User: The target is L-rhamnose mutarotase from Alteromonadales: MTHKRYCLALDLIDDPALIEQYLAFHTPDKAWPQITQNMREMGIVDMEIYHLGDRLFMIMETNEHYDPNAEPATPEGRAKSDEWEALMWQFQKPLPWAEEGQKWIEMNKIYDLKLALT

The starting binder is a nanobody, numbered sequentially along its chain: QLQLVESGGGLVQAGGSLRLSCTASGFTIFMGWFRQGPGKEREFVASIFVYLDTIYYADSVKGRFTISRDNAKNTLYLQMNSLKSEDTAVYYCATSTRPVRSAESPEEYDYWGKGTRVTVSS

The two are predicted to dock like this:
Amino acid sequence: MTHKRYCLALDLIDDPALIEQYLAFHTPDKAWPQITQNMREMGIVDMEIYHLGDRLFMIMETNEHYDPNAEPATPEGRAKSDEWEALMWQFQKPLPWAEEGQKWIEMNKIYDLKLALT
Amino acid sequence: QLQLVESGGGLVQAGGSLRLSCTASGFTIFMGWFRQGPGKEREFVASIFVYLDTIYYADSVKGRFTISRDNAKNTLYLQMNSLKSEDTAVYYCATSTRPVRSAESPEEYDYWGKGTRVTVSS
């Protein structure tokens, strides 16, 4: 099976206390199990998020069944997803290129060494 | 509307202990205790970041007071030990449904209980 990679950016509100709180939510021992399950059901197979100051970068890998519009399988999963998103919005700052309500924005790849070697 | 119900206040001798509790009826991100002594402004006592269990104490109560939370009951506790006459006040439970920038600032908290009176006799 072939996995697809997405690289996305998002900003945080530039406040040291809010940034620290946001980072704390993403430690492995603080993960919300229902959010992890919802991501797996959507076809996300791996995800890493990096920060530098108030800028975030995400690498996401998906399987062939990935559906970014997939609904959570259960009412409980949907409720937890809504709660998580509402909480996260209080820390996040949309990028200048974001449309109304858009969070993560996919970045364009501008260099690929493997292609440059062929 | 979110409601806060405090209990546990009362009269106690100096050196004694009391345990306050506060039950919230809805979603909270921060829960904490403030107090207002006779003729004084409301001051911060202690608070907890609900999802992360990060705890903040005023310097005047560190080592004597302990904050804790029961997630199943959405209930905040304040264990007050080694009480002093200076601890005499009305104790208010406060919550925020938003992340706070300063845990000690009352303006960061959206909802307040009616308060429970603590009197420490010498």

All structures and binding outcomes here are computed rather than measured.

In the first round, are the binder mutations Y51W and P99H likely to make it stickier toward the target?

Expert: No, likely less sticky. The binder's Y51 lies against target F25, W32 and L87 and hydrogen-bonds to E83, while its P99 rests on target Q90 and F91. The variant has no reliable pose, so its contacts are unknown. The larger rings may fit poorly, and the starting design remains the baseline.

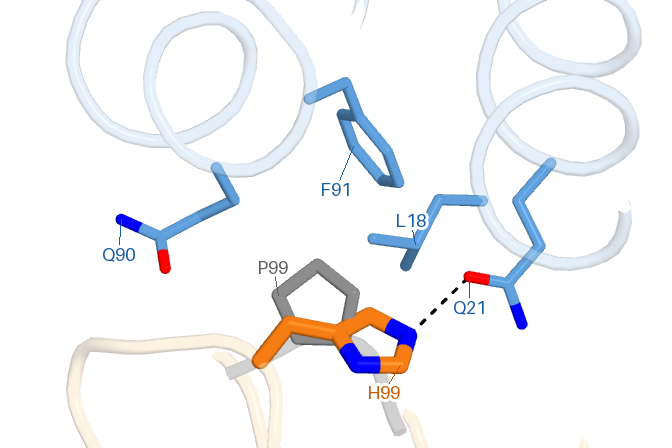
P99H is shown with the old side chain in gray, the new one in orange, and target L18, Q21, Q90 and F91 in blue. Dashes in these pictures mark polar contacts in a single prediction; some don't hold up in repeat predictions, and the text doesn't count them.

User: Evaluate F49N with R101Q: better binder, worse binder, or equivalent?

Expert: A worse binder, by prediction. Binder F49 touches target Q21 and F25, and binder R101 meets target L18 and forms a salt bridge with D15. The variant cannot be placed confidently. Glutamine lacks the charge for that bridge, but neither mutation can be singled out.

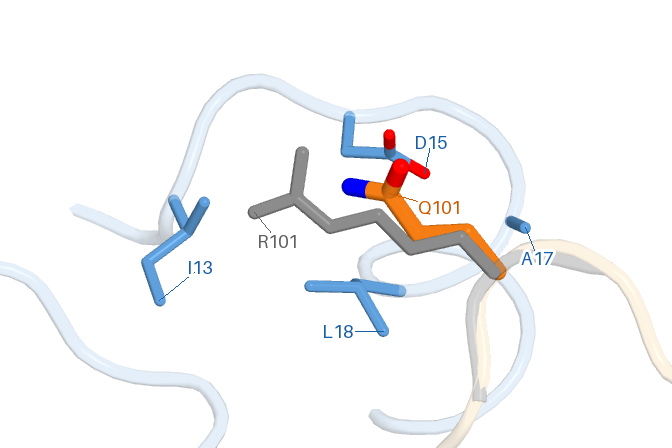
R101Q is overlaid on the baseline pose near target D15 and L18.

User: Do I29F and V100I hurt binding?

Expert: No, predicted binding is essentially unchanged, so the baseline stays. Binder F29 keeps the isoleucine's contact with target L87 and adds Q90. Binder position 100 still hydrogen-bonds to target Q21 through its backbone, which may explain why a similar side chain is tolerated.

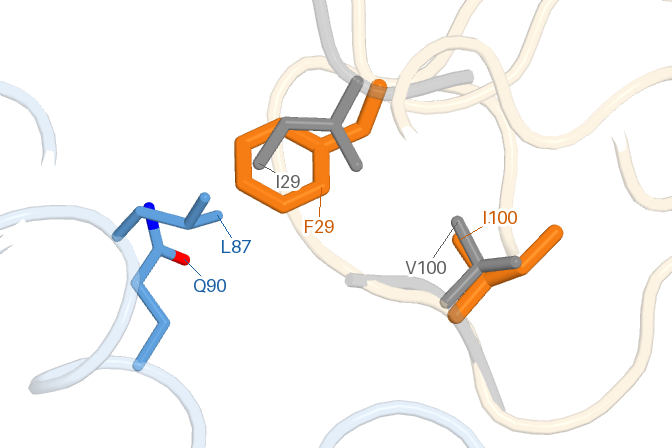
I29F and V100I are shown with target L87 and Q90.

User: Compared with the baseline, does the Y51F and V100M version have improved binding?

Expert: No, modelled binding declines, and the pose is uncertain. Phenylalanine lacks the hydroxyl of binder Y51, plausibly costing the hydrogen bond to target E83. Methionine also lengthens a residue whose backbone binds target Q21, so either change could contribute.

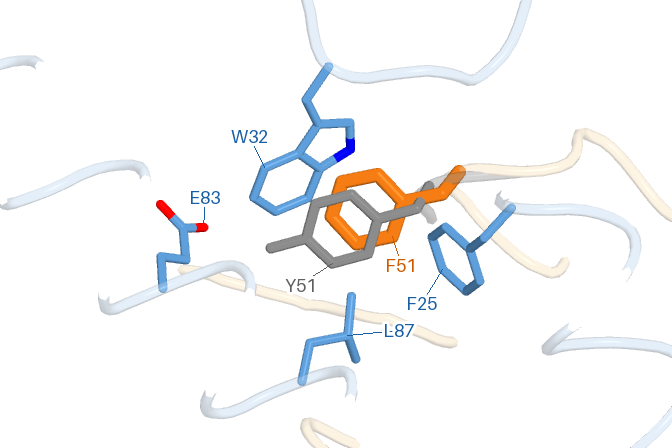
Y51F is shown among target F25, W32, E83 and L87.

User: Are I29R and V100L likely to make the binder stickier?

Expert: No, likely far less sticky. Binder I29 sits against target L87, and binder V100 makes its backbone bond to target Q21. No dependable pose emerges for the variant, though a long, charged arginine may be a poor partner for that leucine.

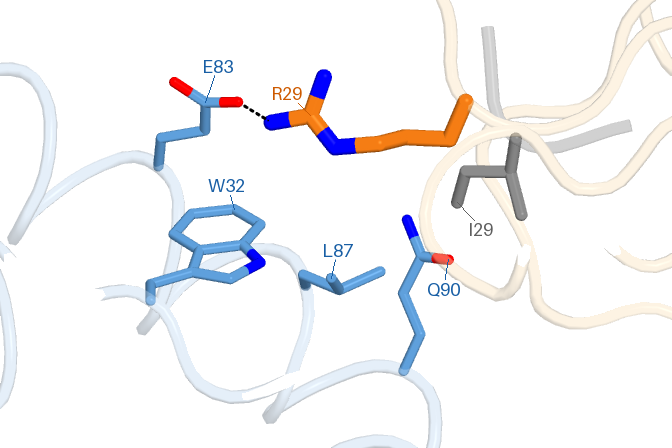
I29R is shown near target W32, E83, L87 and Q90.

User: How does F49A with R101K rate: better, worse, or equivalent?

Expert: Equivalent in the predictions, leaving the baseline in place. Binder A49 has no stable target contact, while binder L52 picks up target Q21. Binder K101 still touches target D15 and L18, without the salt bridge. Neither the ring nor the bridge appears indispensable here.

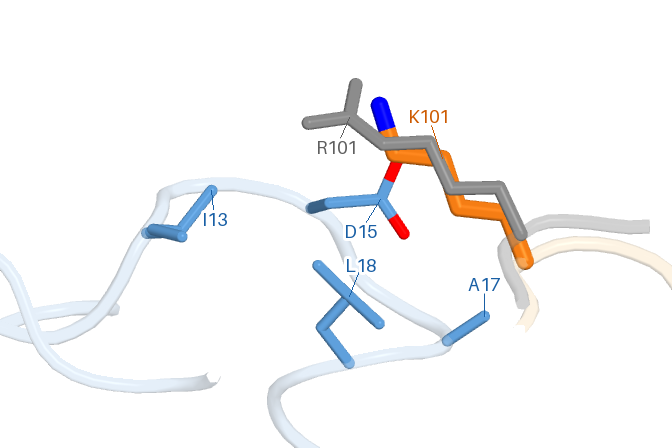
R101K is shown beside target D15 and L18.

User: Does Y51I with T97Q hurt binding?

Expert: No, computed binding is about the same, and neither is kept. Binder position 51 keeps target F25 but trades W32, E83 and L87 for A24 and K30. Binder position 97 grazes target L87 instead of Q90, and binder I29 moves from target L87 to F25. This suggests a different but comparable seating.

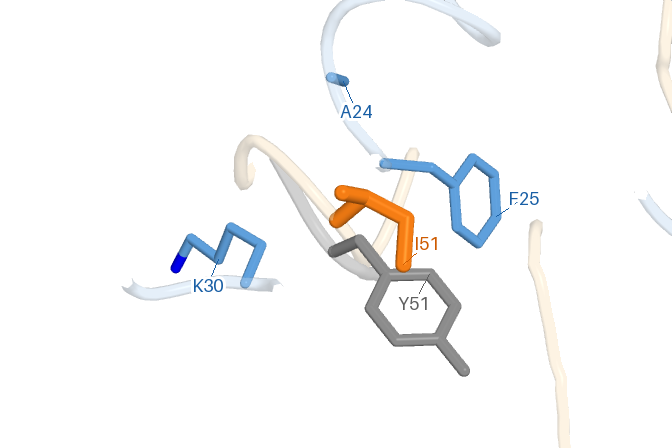
Y51I is shown with target A24, F25 and K30, with the old binder overlaid on the new pose.

User: Against the baseline, does the I29Q and F49N version bind better?

Expert: Yes, predicted binding improves, and this becomes the baseline. Binder Q29 stays against target L87 and adds a hydrogen bond to Q90, while binder N49 only brushes target Q21. Binder L52 gains target Q21 but stops packing against K30, and binder P99 gains target L18. Glutamine may suit this spot by combining a packing surface with a polar tip, although the round does not isolate it.

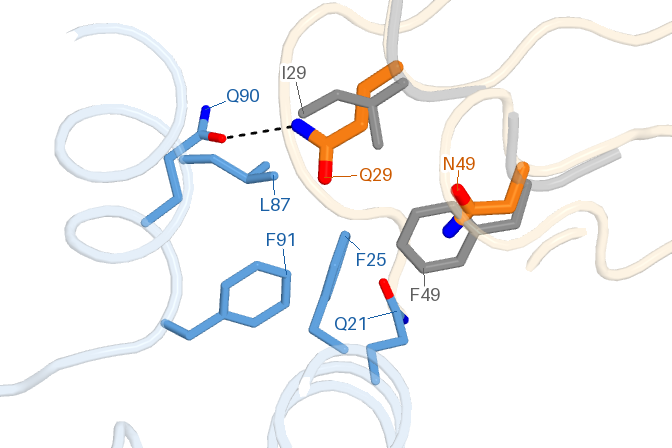
I29Q and F49N are shown with target Q21, F25, L87 and Q90.

User: Are F30N and L52N likely to make it stickier?

Expert: No, likely much less sticky. Binder F30 leans on target Q21, and binder L52 covers target Q21, A24 and F25, with a backbone hydrogen bond to K30. The variant's placement is unresolved, but small polar side chains probably cannot replace that packing.

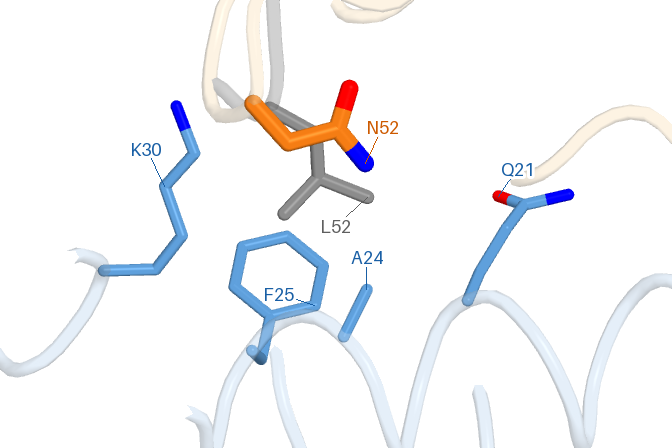
L52N is overlaid on the baseline pose beside target Q21, A24, F25 and K30.

User: Evaluate F30L with P99K: better, worse, or equivalent?

Expert: A far worse binder, as modelled, with no trustworthy pose. The mutations remove the binder's F30 ring from target Q21 and put a charge where its P99 meets target L18, Q90 and F91. That largely nonpolar patch may disfavor lysine.

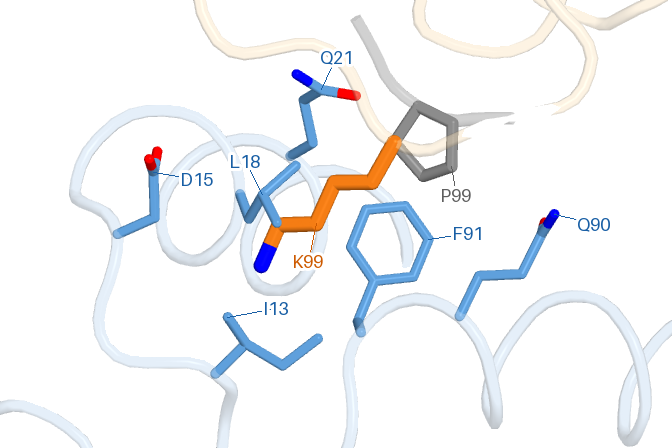
P99K is overlaid on the baseline pose near target L18, Q90 and F91.

User: Do Q29F and D53G hurt binding?

Expert: Yes, they are predicted to hurt it. Binder F29 contacts target F25, L87 and F91 but gives up the hydrogen bond to Q90. Glycine removes binder D53's salt bridge to target K30, and binder F30 leaves target Q21. The added nonpolar contact apparently does not repay those losses.

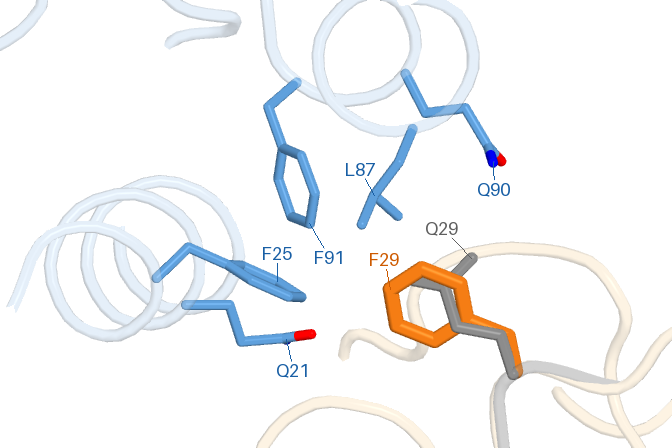
Q29F is shown among target F25, L87, Q90 and F91.

User: Compared with the baseline, does Y51M with P99Y improve binding?

Expert: Yes, computed binding improves greatly, and both mutations join the baseline. Binder M51 lies along target Q21, A24, F25 and K30. Binder Y99 covers target A17, L18 and Q21 and makes a backbone hydrogen bond to Q90.

Meanwhile, binder F27 takes over target F25, W32 and L87, the patch the old tyrosine occupied. Binder F30 loses target Q21, and binder L52 loses target Q21 and F25. The gain may come from this reseating, which gives both nonpolar patches an aromatic partner, and neither mutation can take sole credit.

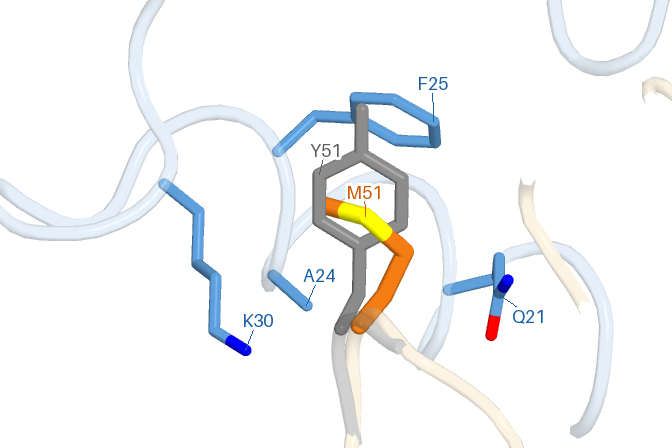
Y51M is shown with target Q21, A24, F25 and K30, with the old binder overlaid on the new pose.

User: Are L52H and Y99L likely to make the binder stickier?

Expert: No, likely far less sticky. Binder L52 now rests on target E20 and A24, and binder Y99 spans target A17, L18 and Q21. The variant has no convincing pose. Leucine may be too small to replace the ring, and histidine may pack less well than the leucine it replaces.

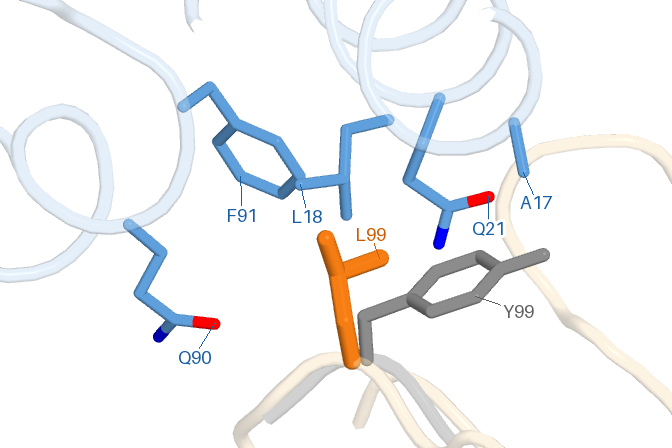
Y99L is overlaid on the baseline pose near target A17, L18, Q21 and Q90.

User: Is F27M with R98Y better, worse, or equivalent?

Expert: Far worse, by prediction. Binder F27 nestles against target F25, W32 and L87, and binder R98 lies against target Q90. The new contacts cannot be read reliably. Flexible methionine may be a poor substitute among aromatic rings, though losing the arginine could also matter.

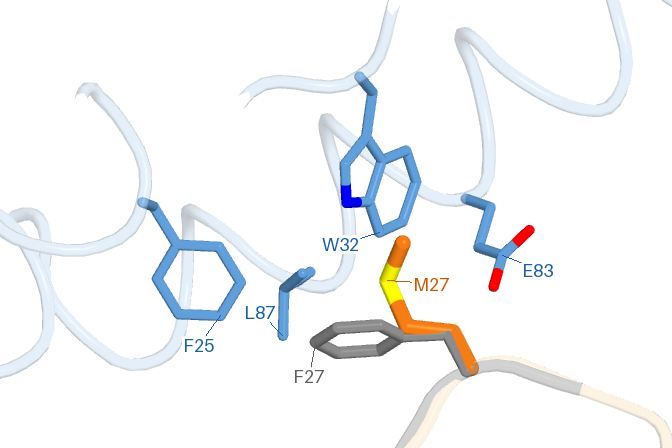
F27M is overlaid on the baseline pose beside target F25, W32 and L87.

User: Do Q29L and N49H hurt binding?

Expert: Yes, expected binding falls sharply, with no clear pose. In this baseline, binder Q29 hydrogen-bonds to target Q21 and Q90 and touches F25, while binder N49 also bonds to target Q21. Leucine's side chain cannot make such bonds, and histidine may have the wrong shape for them.

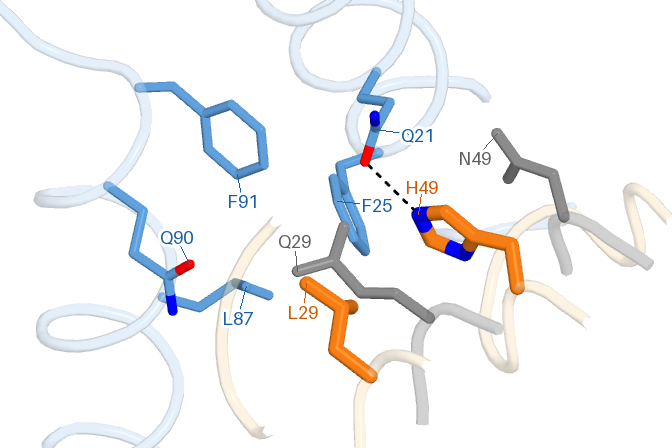
Q29L and N49H are shown with target Q21, F25 and Q90.

User: Relative to the baseline, do Q29I and M51Y improve binding?

Expert: No, modelled binding declines steeply, and the variant cannot be positioned with confidence. Restoring these starting residues removes the binder's amide link to target Q21 and Q90 and replaces the methionine along target A24 and F25. The returning tyrosine might also compete with binder F27 for its former patch.

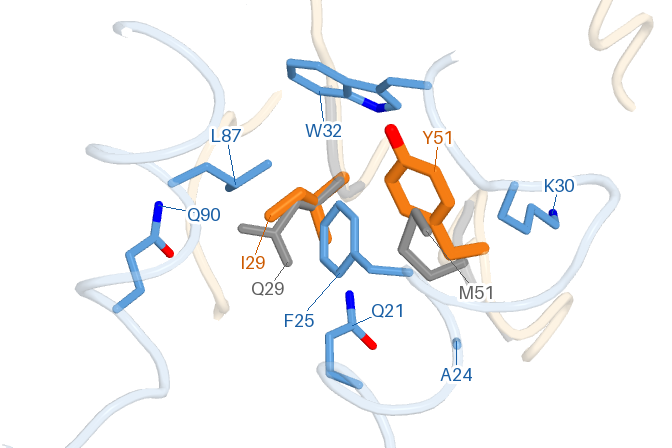
M51Y and Q29I are overlaid on the baseline pose near target Q21, F25, W32 and Q90.

User: Are Q29M and L52Y likely to make it stickier?

Expert: No, likely much less sticky. Methionine is close in size to binder Q29 but cannot reproduce its hydrogen bonds to target Q21 and Q90. Tyrosine may crowd binder L52's place by target E20 and A24. Without a settled pose, both explanations are tentative.

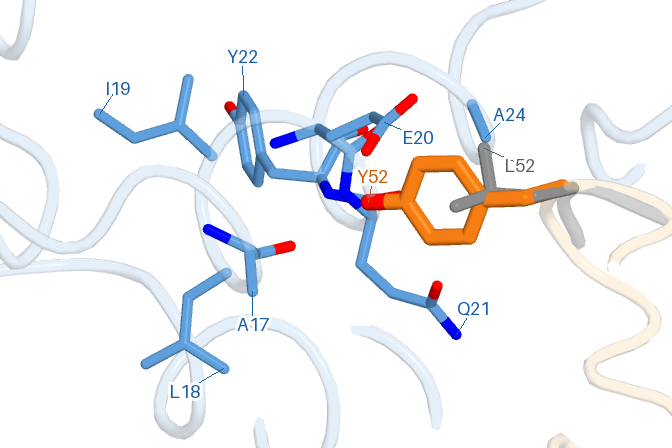
L52Y is overlaid on the baseline pose beside target E20, Q21 and A24.

User: Evaluate Q29F with Y99P: better, worse, or equivalent?

Expert: A far worse binder in the predictions. Binder F29 touches target F25 and L87 without the glutamine's hydrogen bonds, and binder P99 meets target Q90 and F91 instead of A17, L18 and Q21. Binder L52 returns to target Q21, F25 and K30, while binder F27 loses target F25, W32 and L87. The older seating seems to return even with M51 still in the binder.

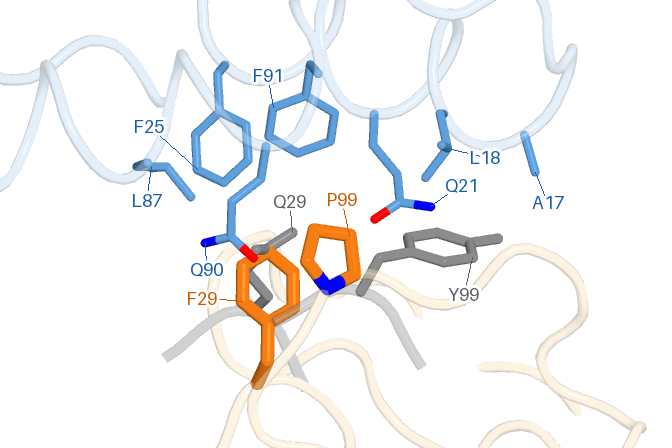
Q29F and Y99P are shown with target L18, Q21, F25, L87, Q90 and F91.

User: Which design is best overall, and what does this target want from a binder?

Expert: The best carries I29Q, F49N, Y51M and P99Y, and is predicted to bind far better than the start, with a confidently modelled interface.

Its sequence is: QLQLVESGGGLVQAGGSLRLSCTASGFTQFMGWFRQGPGKEREFVASINVMLDTIYYADSVKGRFTISRDNAKNTLYLQMNSLKSEDTAVYYCATSTRYVRSAESPEEYDYWGKGTRVTVSS

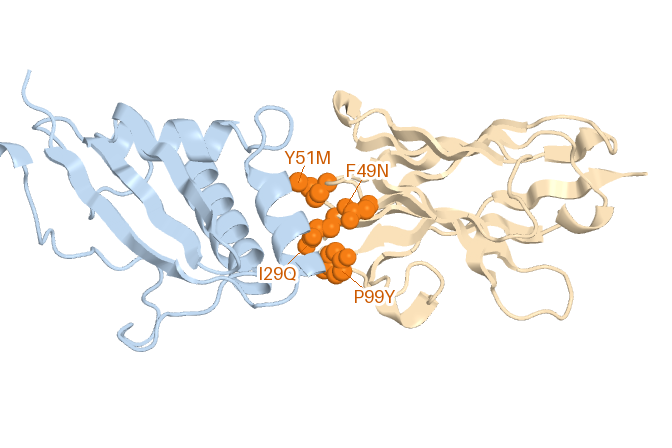
The final complex shows the target in pale blue, the binder in pale orange, and the side chains changed by I29Q, F49N, Y51M and P99Y as orange spheres.

The predictions favor aromatic rings on either side of a polar center. Binder F27 covers target F25, W32 and L87, and binder Y99 covers target A17, L18 and Q21. Between them, amides suit the target's glutamines: binder Q29 bonds to target Q21 and Q90, and binder N49 to target Q21.

Nonpolar, nonaromatic side chains at binder M51 and L52 fit the helix around target A24. At the edges, binder D53 and R101 form salt bridges with target K30 and D15 respectively, though the latter bridge looks dispensable in the starting design. Binder R98 rests on target Q90, and backbone hydrogen bonds join binder V50 to target K30 and binder T97 and Y99 to target Q90.

In this arrangement, the predictions disfavor nonpolar replacements for binder Q29, loss of the rings at 27 or 99, and bulky rings at 51 or 52. Because the mutations come in pairs, these preferences are inferences about residues working together, and may not hold for each alone.